# Sequence edits in a nanobody against a cyclic nucleotide-binding domain-containing protein

The target is a cyclic nucleotide-binding domain-containing protein from Bacteroidota.

Target sequence: MIFQFKERFPELNPYWDKYLEFQKRMEVPAKTVLLEEGKTSQNYIYIEKGCVRLYFNNNGQDKNVQFFFEHEGLTSIDSFINDVPSAFTIETIEPSVVYMLPKKYVMQLMDELIHIHDFSKTLIQMSAQRQTHYMNEFLSFIRDTPEMRYQKLLSERPHIILRVPQNYIASYLGITTVHLSRIKTKIASGKAHF

Starting nanobody, numbered sequentially along the chain: QVQLVESGGGVVQPGRSLRLSCAASGFSISDYAMGWYRQAPGKQRELVASITSDGDPLNYADSVKGRFTISRDNSKNTMYLQMNSLKPEDTAVYYCATTVSSRRGVSAYWGQGTQVTVSS

Co-folded model of the target and the binder:
């Protein structure tokens, strides 16, 4: 959180610098759970290095919702804001360096900055962009074939193809690993259709 | 200047082996995942194998599982692909690649490719 905004608002450094010491830096291996499904989210997570997945368990199977990489931040937003059990697990996919900022300090920082016009305008714009992203993902699941969704990953998000295990990608696309294998074979043969 | 240079391609008979190398310059591969892709004439580029920054193989194309092995030597700034039991279907230009995530987004870097031809 702090690092995401500090570059954009260097004139607000007195506010950012006040809270830097409250961040907990963690260097953790792959498959480290940062928030367990059913726990209440108490931290905002920033990724300096590595990759994180957001997933939930459905009848003994993990279903991946999103992947996050360096310079991105996340939390289980409903749990974080409303103090309810998280619907999601947050877990590292690879060895990672993350910064954890306790909810208390996130809320204090927002209270201090909400009256600054350019900060509040940017926060609103970022929230609108996030809403638009999720709406487009929802439309893609309704409108697009799994082949088209995989092609979009190849062209637009190649870091997912390179860094995320294939079974996690299949889960993210809402398909089986067998179906993903057939899609990849079809694309490699040049028979893919949009 | 970032460069990836593939070598070790050639013409071989079915059932033989080749070892591809990808030498990186202008950056250190030690912090980045790396991958091998291939593209046959008239076909789309496909991921063959990927490897984590720590040297753990991550993904293999189903068509190469058990035959191909990806590896890296960070001290030599080089990635490898050991290709055993080669088949005519493995004929392609092989590319090494990486992605770099920065504050400005994700950038992909590609080598120029090395030809592998498997024919009798």
């Amino acid at each position: 959180m702090i690092f995401q905004f500090k570059e954009r608002f260097p004139e607000l450094n007195p506010y950012w610098d006040k809270y830097l010491e409250f961040q907990k830096r963690m260097e953790v291996p792959a498959k480290t759970v940062l928030l367990e499904e059913g726990k209440t989210s108490q931290n905002y997570i920033y990724i300096e290095k590595g990759c994180v997945r957001l997933y939930f368990n459905n009848n003994g199977q993990d279903k991946n919702v999103q992947f996050f990489f360096e310079h991105e931040g996340l939390t289980s937003i409903d749990s974080f804001i409303n103090d309810v059990p998280s619907a999601f697990t947050i877990e590292t996919i690879e060895p990672s360096v993350v910064y954890m900022l306790p909810k208390k300090y996130v809320m204090q920082l927002m209270d201090e900055l909400i009256h600054i016009h350019d900060f509040s305008k940017t926060l609103i714009q970022m929230s609108a962009q996030r809403q638009t992203h999720y709406m487009n993902e929802f439309l893609s699941f309704i409108r697009d074939t799994p082949e088209m969704r995989y092609q979009k990953l190849l062209s637009e998000r190649p870091h997912i193809i390179l860094r995320v295990p294939q079974n996690y990608i299949a889960s993210y696309l809402g398909i089986t690993t067998v179906h993903l294998s057939r899609i990849k074979t079809k694309i490699a043969s040049g028979k893919a259709h949009f | 200047q970032v460069q990836l240079v593939e070598s070790g391609g050639g013409v071989v008979q079915p059932g033989r082996s080749l070892r591809l190398s990808c030498a990186a310059s202008g950056f250190s591969i030690s912090d980045y995942a790396m991958g091998w892709y291939r593209q046959a004439p008239g076909k789309q580029r496909e991921l063959v194998a990927s490897i984590t920054s720590d040297g753990d193989p991550l993904n293999y194309a189903d068509s190469v599982k058990g035959r191909f092995t990806i590896s890296r030597d960070n001290s030599k700034n080089t990635m490898y692909l050991q290709m055993n039991s080669l088949k005519p279907e493995d004929t392609a230009v092989y590319y090494c690649a990486t992605t770099v995530s920065s504050r400005r987004g994700v950038s992909a870097y590609w080598g120029q490719g090395t030809q592998v031809t498997v024919s009798s």

All structures described here, and all gains, losses and neutral effects, are computational estimates rather than measurements.

## Round 1: p.Ala33Glu

The predicted effect of p.Ala33Glu, in the binder's CDR1, is highly unfavorable for binding. Ala33 rests against target Leu162 and Arg163, whereas the glutamate variant cannot be placed reliably on the target. The arginine might seem a natural partner for an acid, but burying a charge beside the leucine probably costs more than such pairing could return. The starting design remains the parent sequence, the best so far and the basis for the next edit.

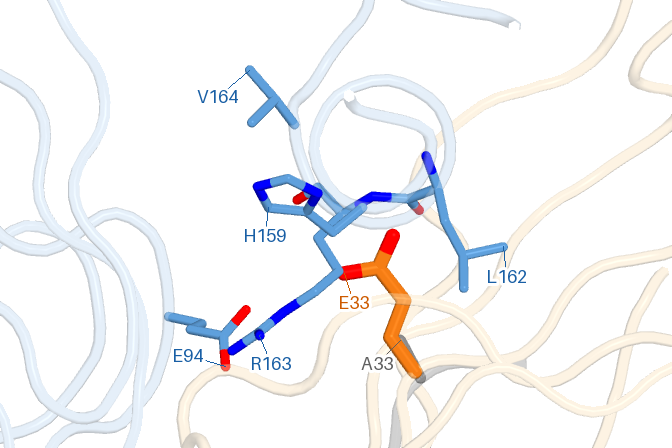
Overlay of p.Ala33Glu on the parent pose, with the old side chain gray, the new one orange, and target residues including Glu94, Leu162 and Arg163 blue. Throughout, dashed lines are the polar contacts of just the one model drawn; the text goes by what most predictions agree on, which may be fewer bonds.

## Round 2: p.Ala108Leu

Under p.Ala108Leu, in CDR3, the interface is expected to become neither appreciably stronger nor weaker. Ala108 has no consistent partner, while leucine reaches target Pro158, His159 and Leu162, and binder Tyr37, Leu47 and Asn59 gain contacts along the same stretch. However, binder Ala33 loses target Leu162, and binder Thr99 loses target Pro158 and His159. The gains and losses appear to cancel, and the edit is not kept.

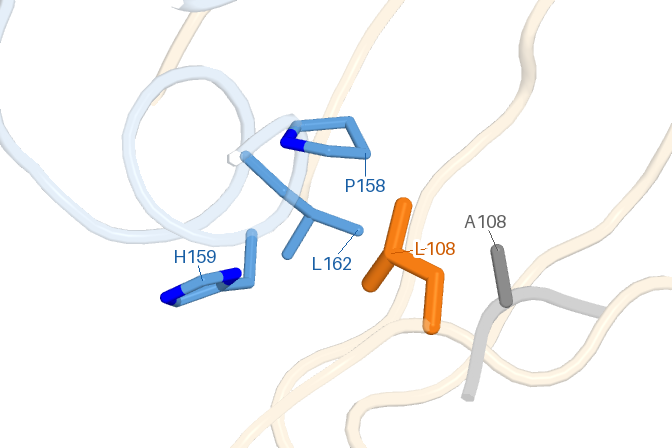
The p.Ala108Leu edit beside target Pro158, His159 and Leu162.

## Round 3: p.Leu58Gly, p.Arg103Leu and p.Val106Ala

Once p.Leu58Gly, p.Arg103Leu and p.Val106Ala are introduced, the modelled interaction weakens sharply. In the parent sequence, CDR2 Leu58 lies against target Arg163 and Pro165. In CDR3, Arg103 forms a salt bridge with target Glu7 and touches target His71, while Val106 meets target His159. The edits remove nonpolar surface and a positive charge together, and no dependable binding geometry emerges. Their separate costs are unknown, and all are discarded.

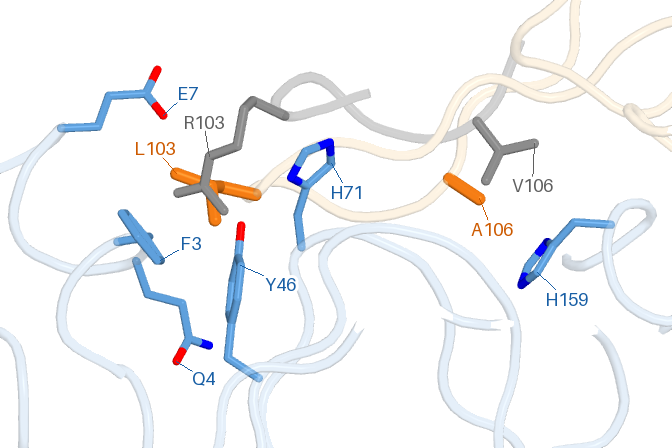
The p.Arg103Leu and p.Val106Ala edits, with target residues including Glu7, His71 and His159.

## Round 4: p.Gly35Gln, p.Asn59Leu and p.Ser101Asn

Combining p.Gly35Gln, p.Asn59Leu and p.Ser101Asn greatly weakens predicted binding. In the parent sequence, CDR1 Gly35 grazes target Leu162, CDR2 Asn59 hydrogen-bonds to the backbone of target Val164 and Gln166, and CDR3 Ser101 touches target Glu70. A leucine side chain cannot make those hydrogen bonds, and glutamine may crowd the space above the glycine. The variant's placement is too uncertain to test either idea, and the parent sequence stands.

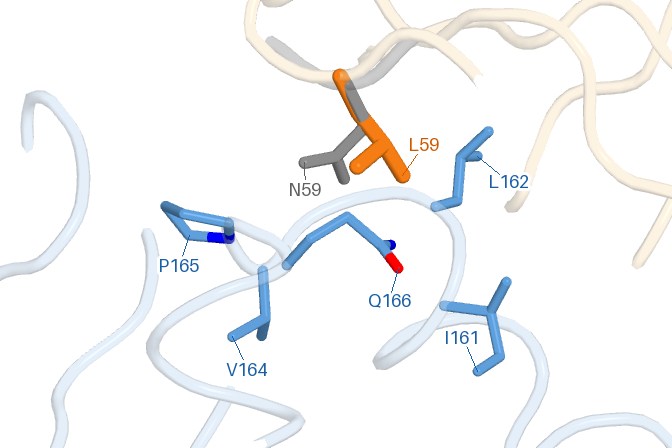
Overlay of p.Asn59Leu on the parent pose, near target Val164, Pro165 and Gln166.

## Round 5: p.Gly35Asp, p.Ser101Thr and p.Arg103Gly

By the model's reckoning, the variant with p.Gly35Asp, p.Ser101Thr and p.Arg103Gly is a much weaker binder than the parent sequence. It yields no trustworthy complex, so any explanation rests on the old contacts. Aspartate would bring a charge near target Leu162, threonine would add a branch beside target Glu70, and glycine forfeits the salt bridge to target Glu7. Any of these could contribute, and none is carried forward.

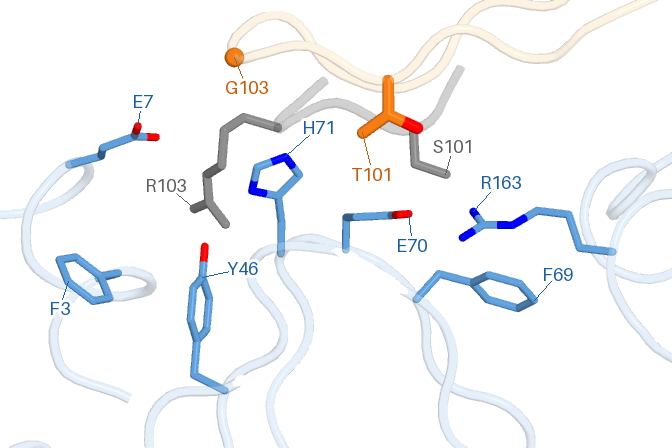
Overlay of p.Arg103Gly and p.Ser101Thr on the parent pose, near target Glu7, Glu70 and His71.

## Round 6: p.Val106Asn

For p.Val106Asn, the computed effect on binding is unfavorable. Like valine, asparagine sits against target His159, and it adds a hydrogen bond to that residue. Binder Lys43 also gains a bond to the backbone of target Ser189, but binder Thr99 loses target Leu162. A polar group must shed water to enter an interface, so the new bonds may not repay that cost and the lost packing. Valine stays.

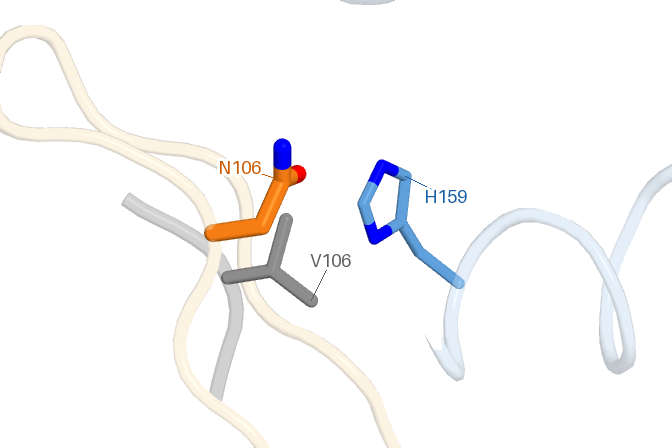
The p.Val106Asn edit beside target His159.

## Round 7: p.Asp54Glu

Under p.Asp54Glu, in CDR2, the interface is predicted to become stronger. Aspartate only brushes Pro95 in a target loop, whereas glutamate packs against it. The charge is unchanged, which suggests that the extra methylene helps by reaching the proline ring. Framework Lys43 also bonds to the backbone of target Ser189, although that bond accompanies a loss in round 6. Glu54 enters the parent sequence.

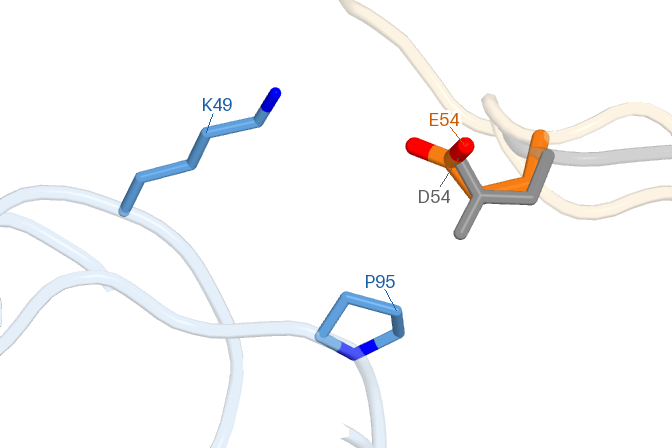
The p.Asp54Glu edit with target Lys49 and Pro95.

## Round 8: p.Gly35Ser, p.Ser101Met and p.Ser102Gly

Once p.Gly35Ser, p.Ser101Met and p.Ser102Gly are made, the computed interaction weakens greatly. Binder Ser101 now hydrogen-bonds to target Glu70, a role methionine cannot fill. Binder Ser102 only skims target His71, but glycine there could loosen CDR3, and serine at binder position 35 adds bulk near target Leu162. The variant has no reliable bound structure, and the edits' effects cannot be separated. All are dropped.

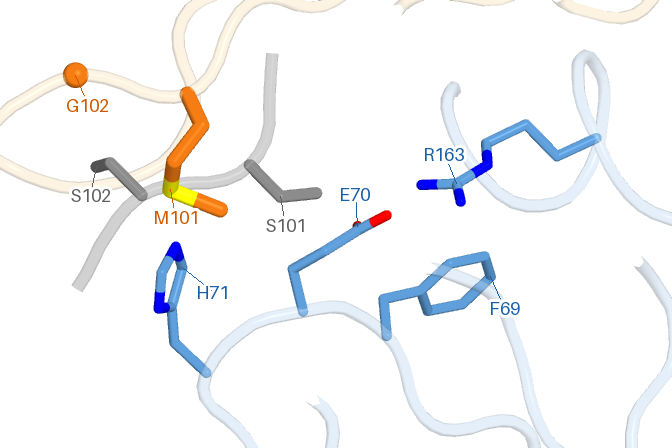
Overlay of p.Ser101Met and p.Ser102Gly on the parent pose, with target Phe69, Glu70, His71 and Arg163.

## Round 9: p.Thr99Glu

The CDR3 edit p.Thr99Glu severely weakens predicted binding. Threonine nestles among target Pro158, His159 and Leu162, and with glutamate the model finds no convincing way to seat the binder. As in round 1, a longer, charged side chain seems poorly suited to the largely nonpolar surface around target Leu162. Threonine is retained.

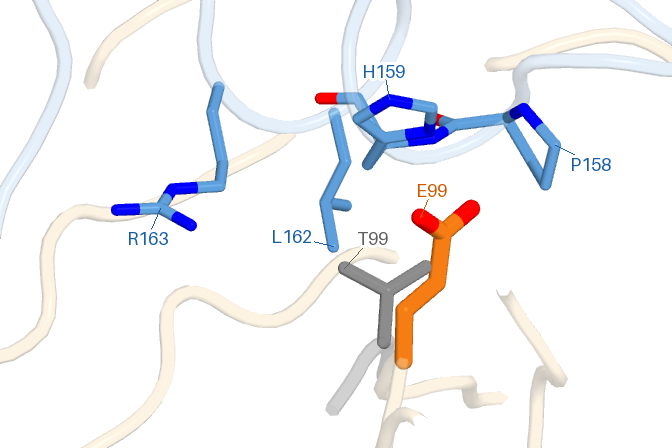
Overlay of p.Thr99Glu on the parent pose, with target Pro158, His159, Leu162 and Arg163.

## Round 10: p.Val106His

By the model's reckoning, the p.Val106His variant is a stronger binder than the parent sequence. Valine contacts only target His159. Histidine keeps that contact, extends to target Phe69, and hydrogen-bonds to target Glu72 and His159. Its ring offers both a flat packing surface and polar nitrogens, a plausible match for this mixed aromatic and acidic site. Binder Ser101 loses its hydrogen bond to target Glu70, apparently an affordable price. His106 is carried forward.

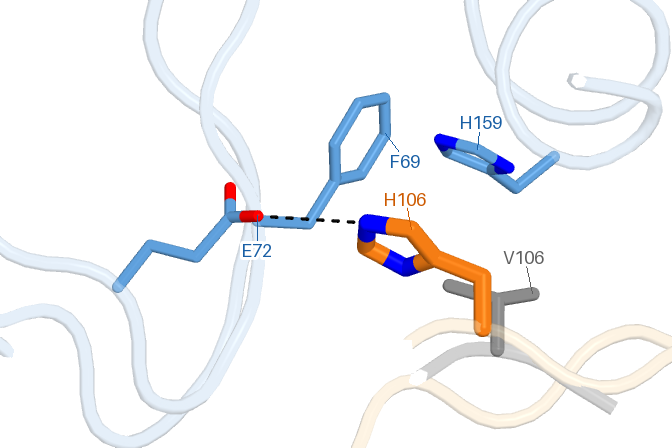
The p.Val106His edit among target Phe69, Glu72 and His159.

## Round 11: p.Ala108Leu

In the updated parent sequence, the predicted effect of p.Ala108Leu is unfavorable. Alanine scarcely reaches target Pro158, while leucine packs against both it and target Leu162. Binder Thr99, Ser101 and His106 gain contacts with target Arg163 or Glu70, but binder Ala33 again loses target Leu162. Binder His106 also gives up its hydrogen bonds to target Glu72 and His159, which may explain why an edit that is neutral in round 2 now carries a cost. It is not kept.

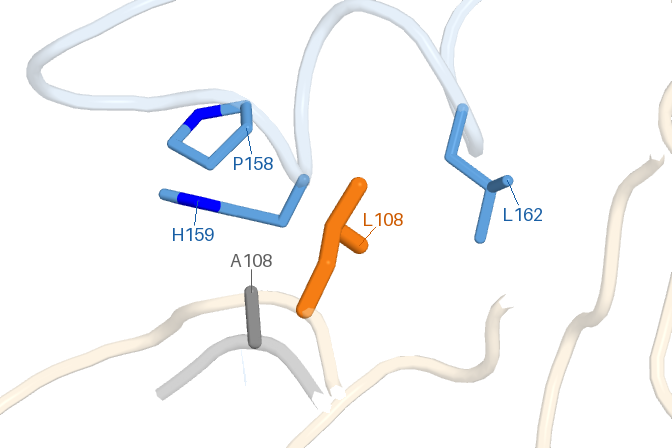
The p.Ala108Leu edit with target Pro158, His159 and Leu162.

## Round 12: p.Arg103Lys

Under p.Arg103Lys, the modelled interface stays about as strong as before. Lysine reproduces both the salt bridge to target Glu7 and the contact with target His71. This suggests that a positive charge on a long side chain matters more here than arginine's particular shape. With no clear gain, the parent sequence keeps arginine.

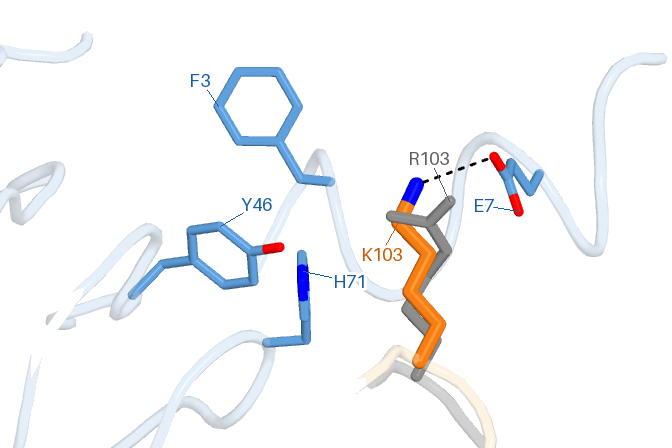
The p.Arg103Lys edit with target Phe3, Glu7, Tyr46 and His71.

## Round 13: p.Tyr32Lys, p.Ala33Val and p.Ala108Leu

Once p.Tyr32Lys, p.Ala33Val and p.Ala108Leu are introduced together, the predicted interaction strengthens. CDR1 position 32 makes no lasting target contact with either side chain. Binder Val33 holds target Leu162 and Arg163 and adds target Glu94, while binder Leu108 covers target Pro158 and Leu162. Elsewhere, binder Asp31 meets target Lys49, binder Thr99 meets target Arg163, and binder Ser101 regains its bond to target Glu70. Binder Ser50 and Thr99 both let go of target Leu162.

Whenever Leu108 is introduced alone, binder Ala33 loses target Leu162, so the larger valine may complement the leucine by preserving that contact. No variant isolates the valine or the lysine, however, and the credit belongs to the set. All three edits join the parent sequence.

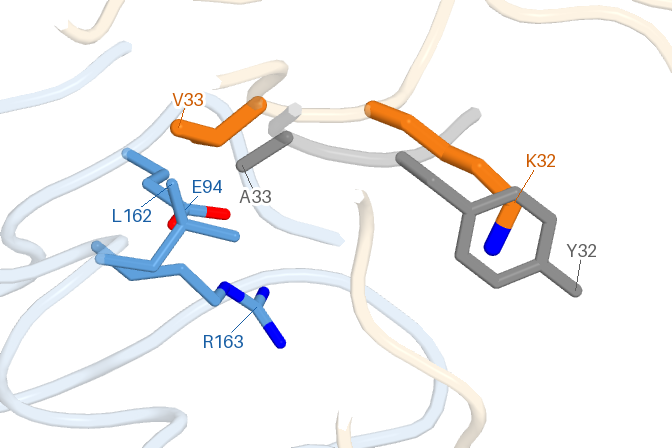
The p.Ala33Val and p.Tyr32Lys edits with target Glu94, Leu162 and Arg163.

## Round 14: p.His106Thr

The p.His106Thr edit leaves predicted binding essentially unchanged. Histidine now touches target Phe69, Glu70 and His159, and hydrogen-bonds to target Glu72 and the Glu70 backbone. Threonine engages only target His159, through packing and a hydrogen bond from its own backbone. The contacts do not explain why this smaller footprint does as well. Histidine stays.

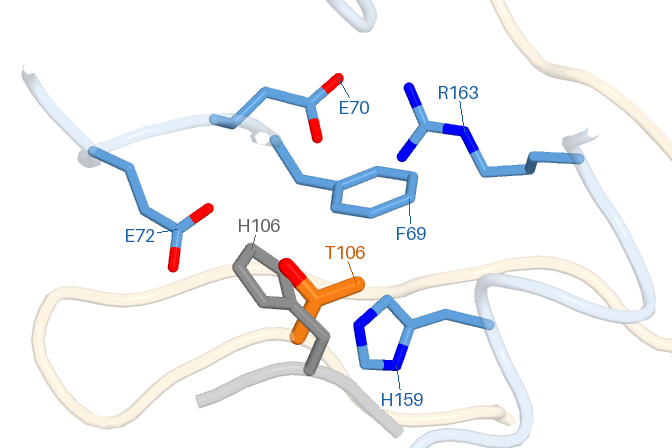
The p.His106Thr edit, with target residues including Phe69, Glu70, Glu72 and His159.

## Round 15: p.Asn59Leu

The model rates the p.Asn59Leu variant a far weaker binder than the parent sequence. Asparagine's hydrogen bonds to the backbone of target Val164 and Gln166 give way to leucine packing against target Leu162, Arg163 and Val164. Binder Leu47 and Ser50 gain contact with target Leu162, but binder Asp31, Val33 and Glu54 lose target Lys49, Glu94 and Pro95, respectively.

The backbone bonds probably position the binder in a way that nonpolar contact cannot. This edit could therefore account for round 4, although it does not clear the others made there. Asparagine is retained.

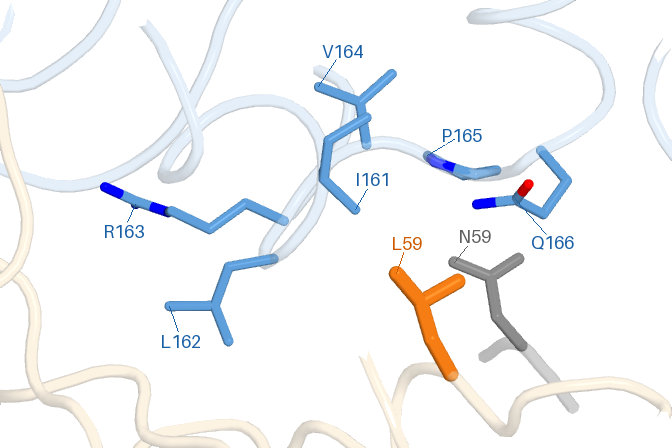
The p.Asn59Leu edit beside the target segment from Ile161 to Gln166.

## Round 16: p.Lys32Tyr, p.Glu54Ser and p.His106Ile

The joint effect of p.Lys32Tyr, p.Glu54Ser and p.His106Ile is computed to be unfavorable for binding. Binder position 32 still has no steady partner, and serine fails to reach target Pro95. Isoleucine keeps target Phe69 and His159 but loses target Glu70 and Glu72. Binder Val33 also loses target Glu94, while binder Ser50 recovers its bond to the backbone of target Leu162. Rounds 7 and 14 make the shortening of binder residue 54 a reasonable suspect, though an unproven one. The edits are discarded.

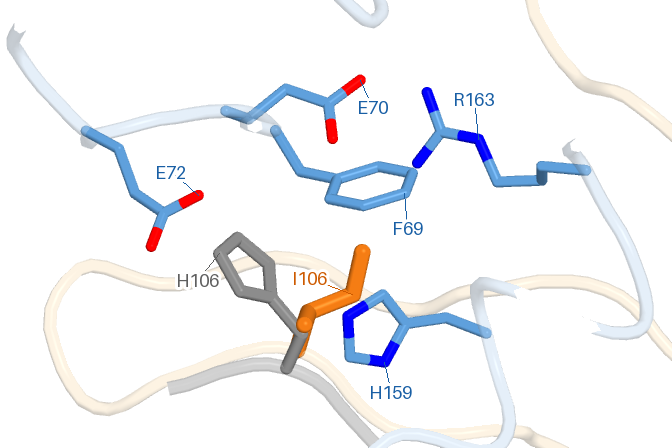
The p.His106Ile edit, with target residues including Phe69, Glu70, Glu72 and His159.

## The final design and what the target favors

The best design is the round 13 variant, which carries p.Tyr32Lys, p.Ala33Val, p.Asp54Glu, p.Val106His and p.Ala108Leu. Its predicted binding is far better than that of the starting nanobody, and its interface is modelled with confidence.

Final sequence: QVQLVESGGGVVQPGRSLRLSCAASGFSISDKVMGWYRQAPGKQRELVASITSEGDPLNYADSVKGRFTISRDNSKNTMYLQMNSLKPEDTAVYYCATTVSSRRGHSLYWGQGTQVTVSS

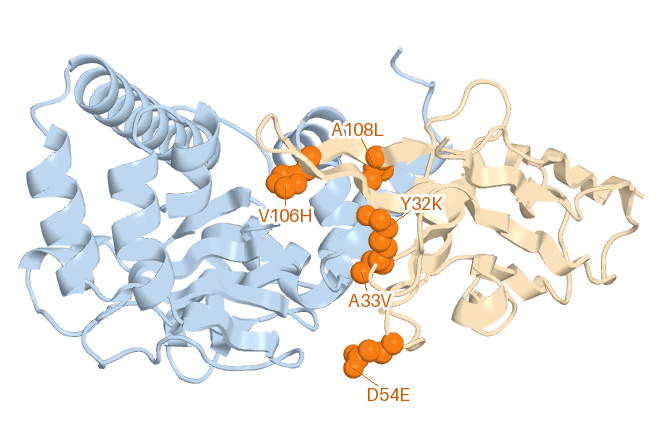
The whole final complex, with the target pale blue, the binder pale orange, and side chains that differ from the start as orange spheres.

The predictions favor uncharged side chains over the target surface from Pro158 to Pro165, supplied by binder Val33, Leu58, Thr99 and Leu108. Leucine at 108 is favored only alongside the edits at 32 and 33. Next to this patch, they favor asparagine at binder position 59, bonded to the backbone of target Val164 and Gln166.

Around that core, they favor a glutamate at binder position 54 to reach target Pro95, and either arginine or lysine at 103 to pair with target Glu7. At binder position 106, facing target His159, histidine is preferred to valine, and threonine does about as well as histidine in the final background.

The predictions argue against glutamate at binder position 33 or 99, leucine at 59 and asparagine at 106. Keeping binder Gly35 and Ser101 is also prudent, although they are changed only in combinations. A new contact alone does not ensure a predicted gain, and each must be weighed against the contacts it displaces.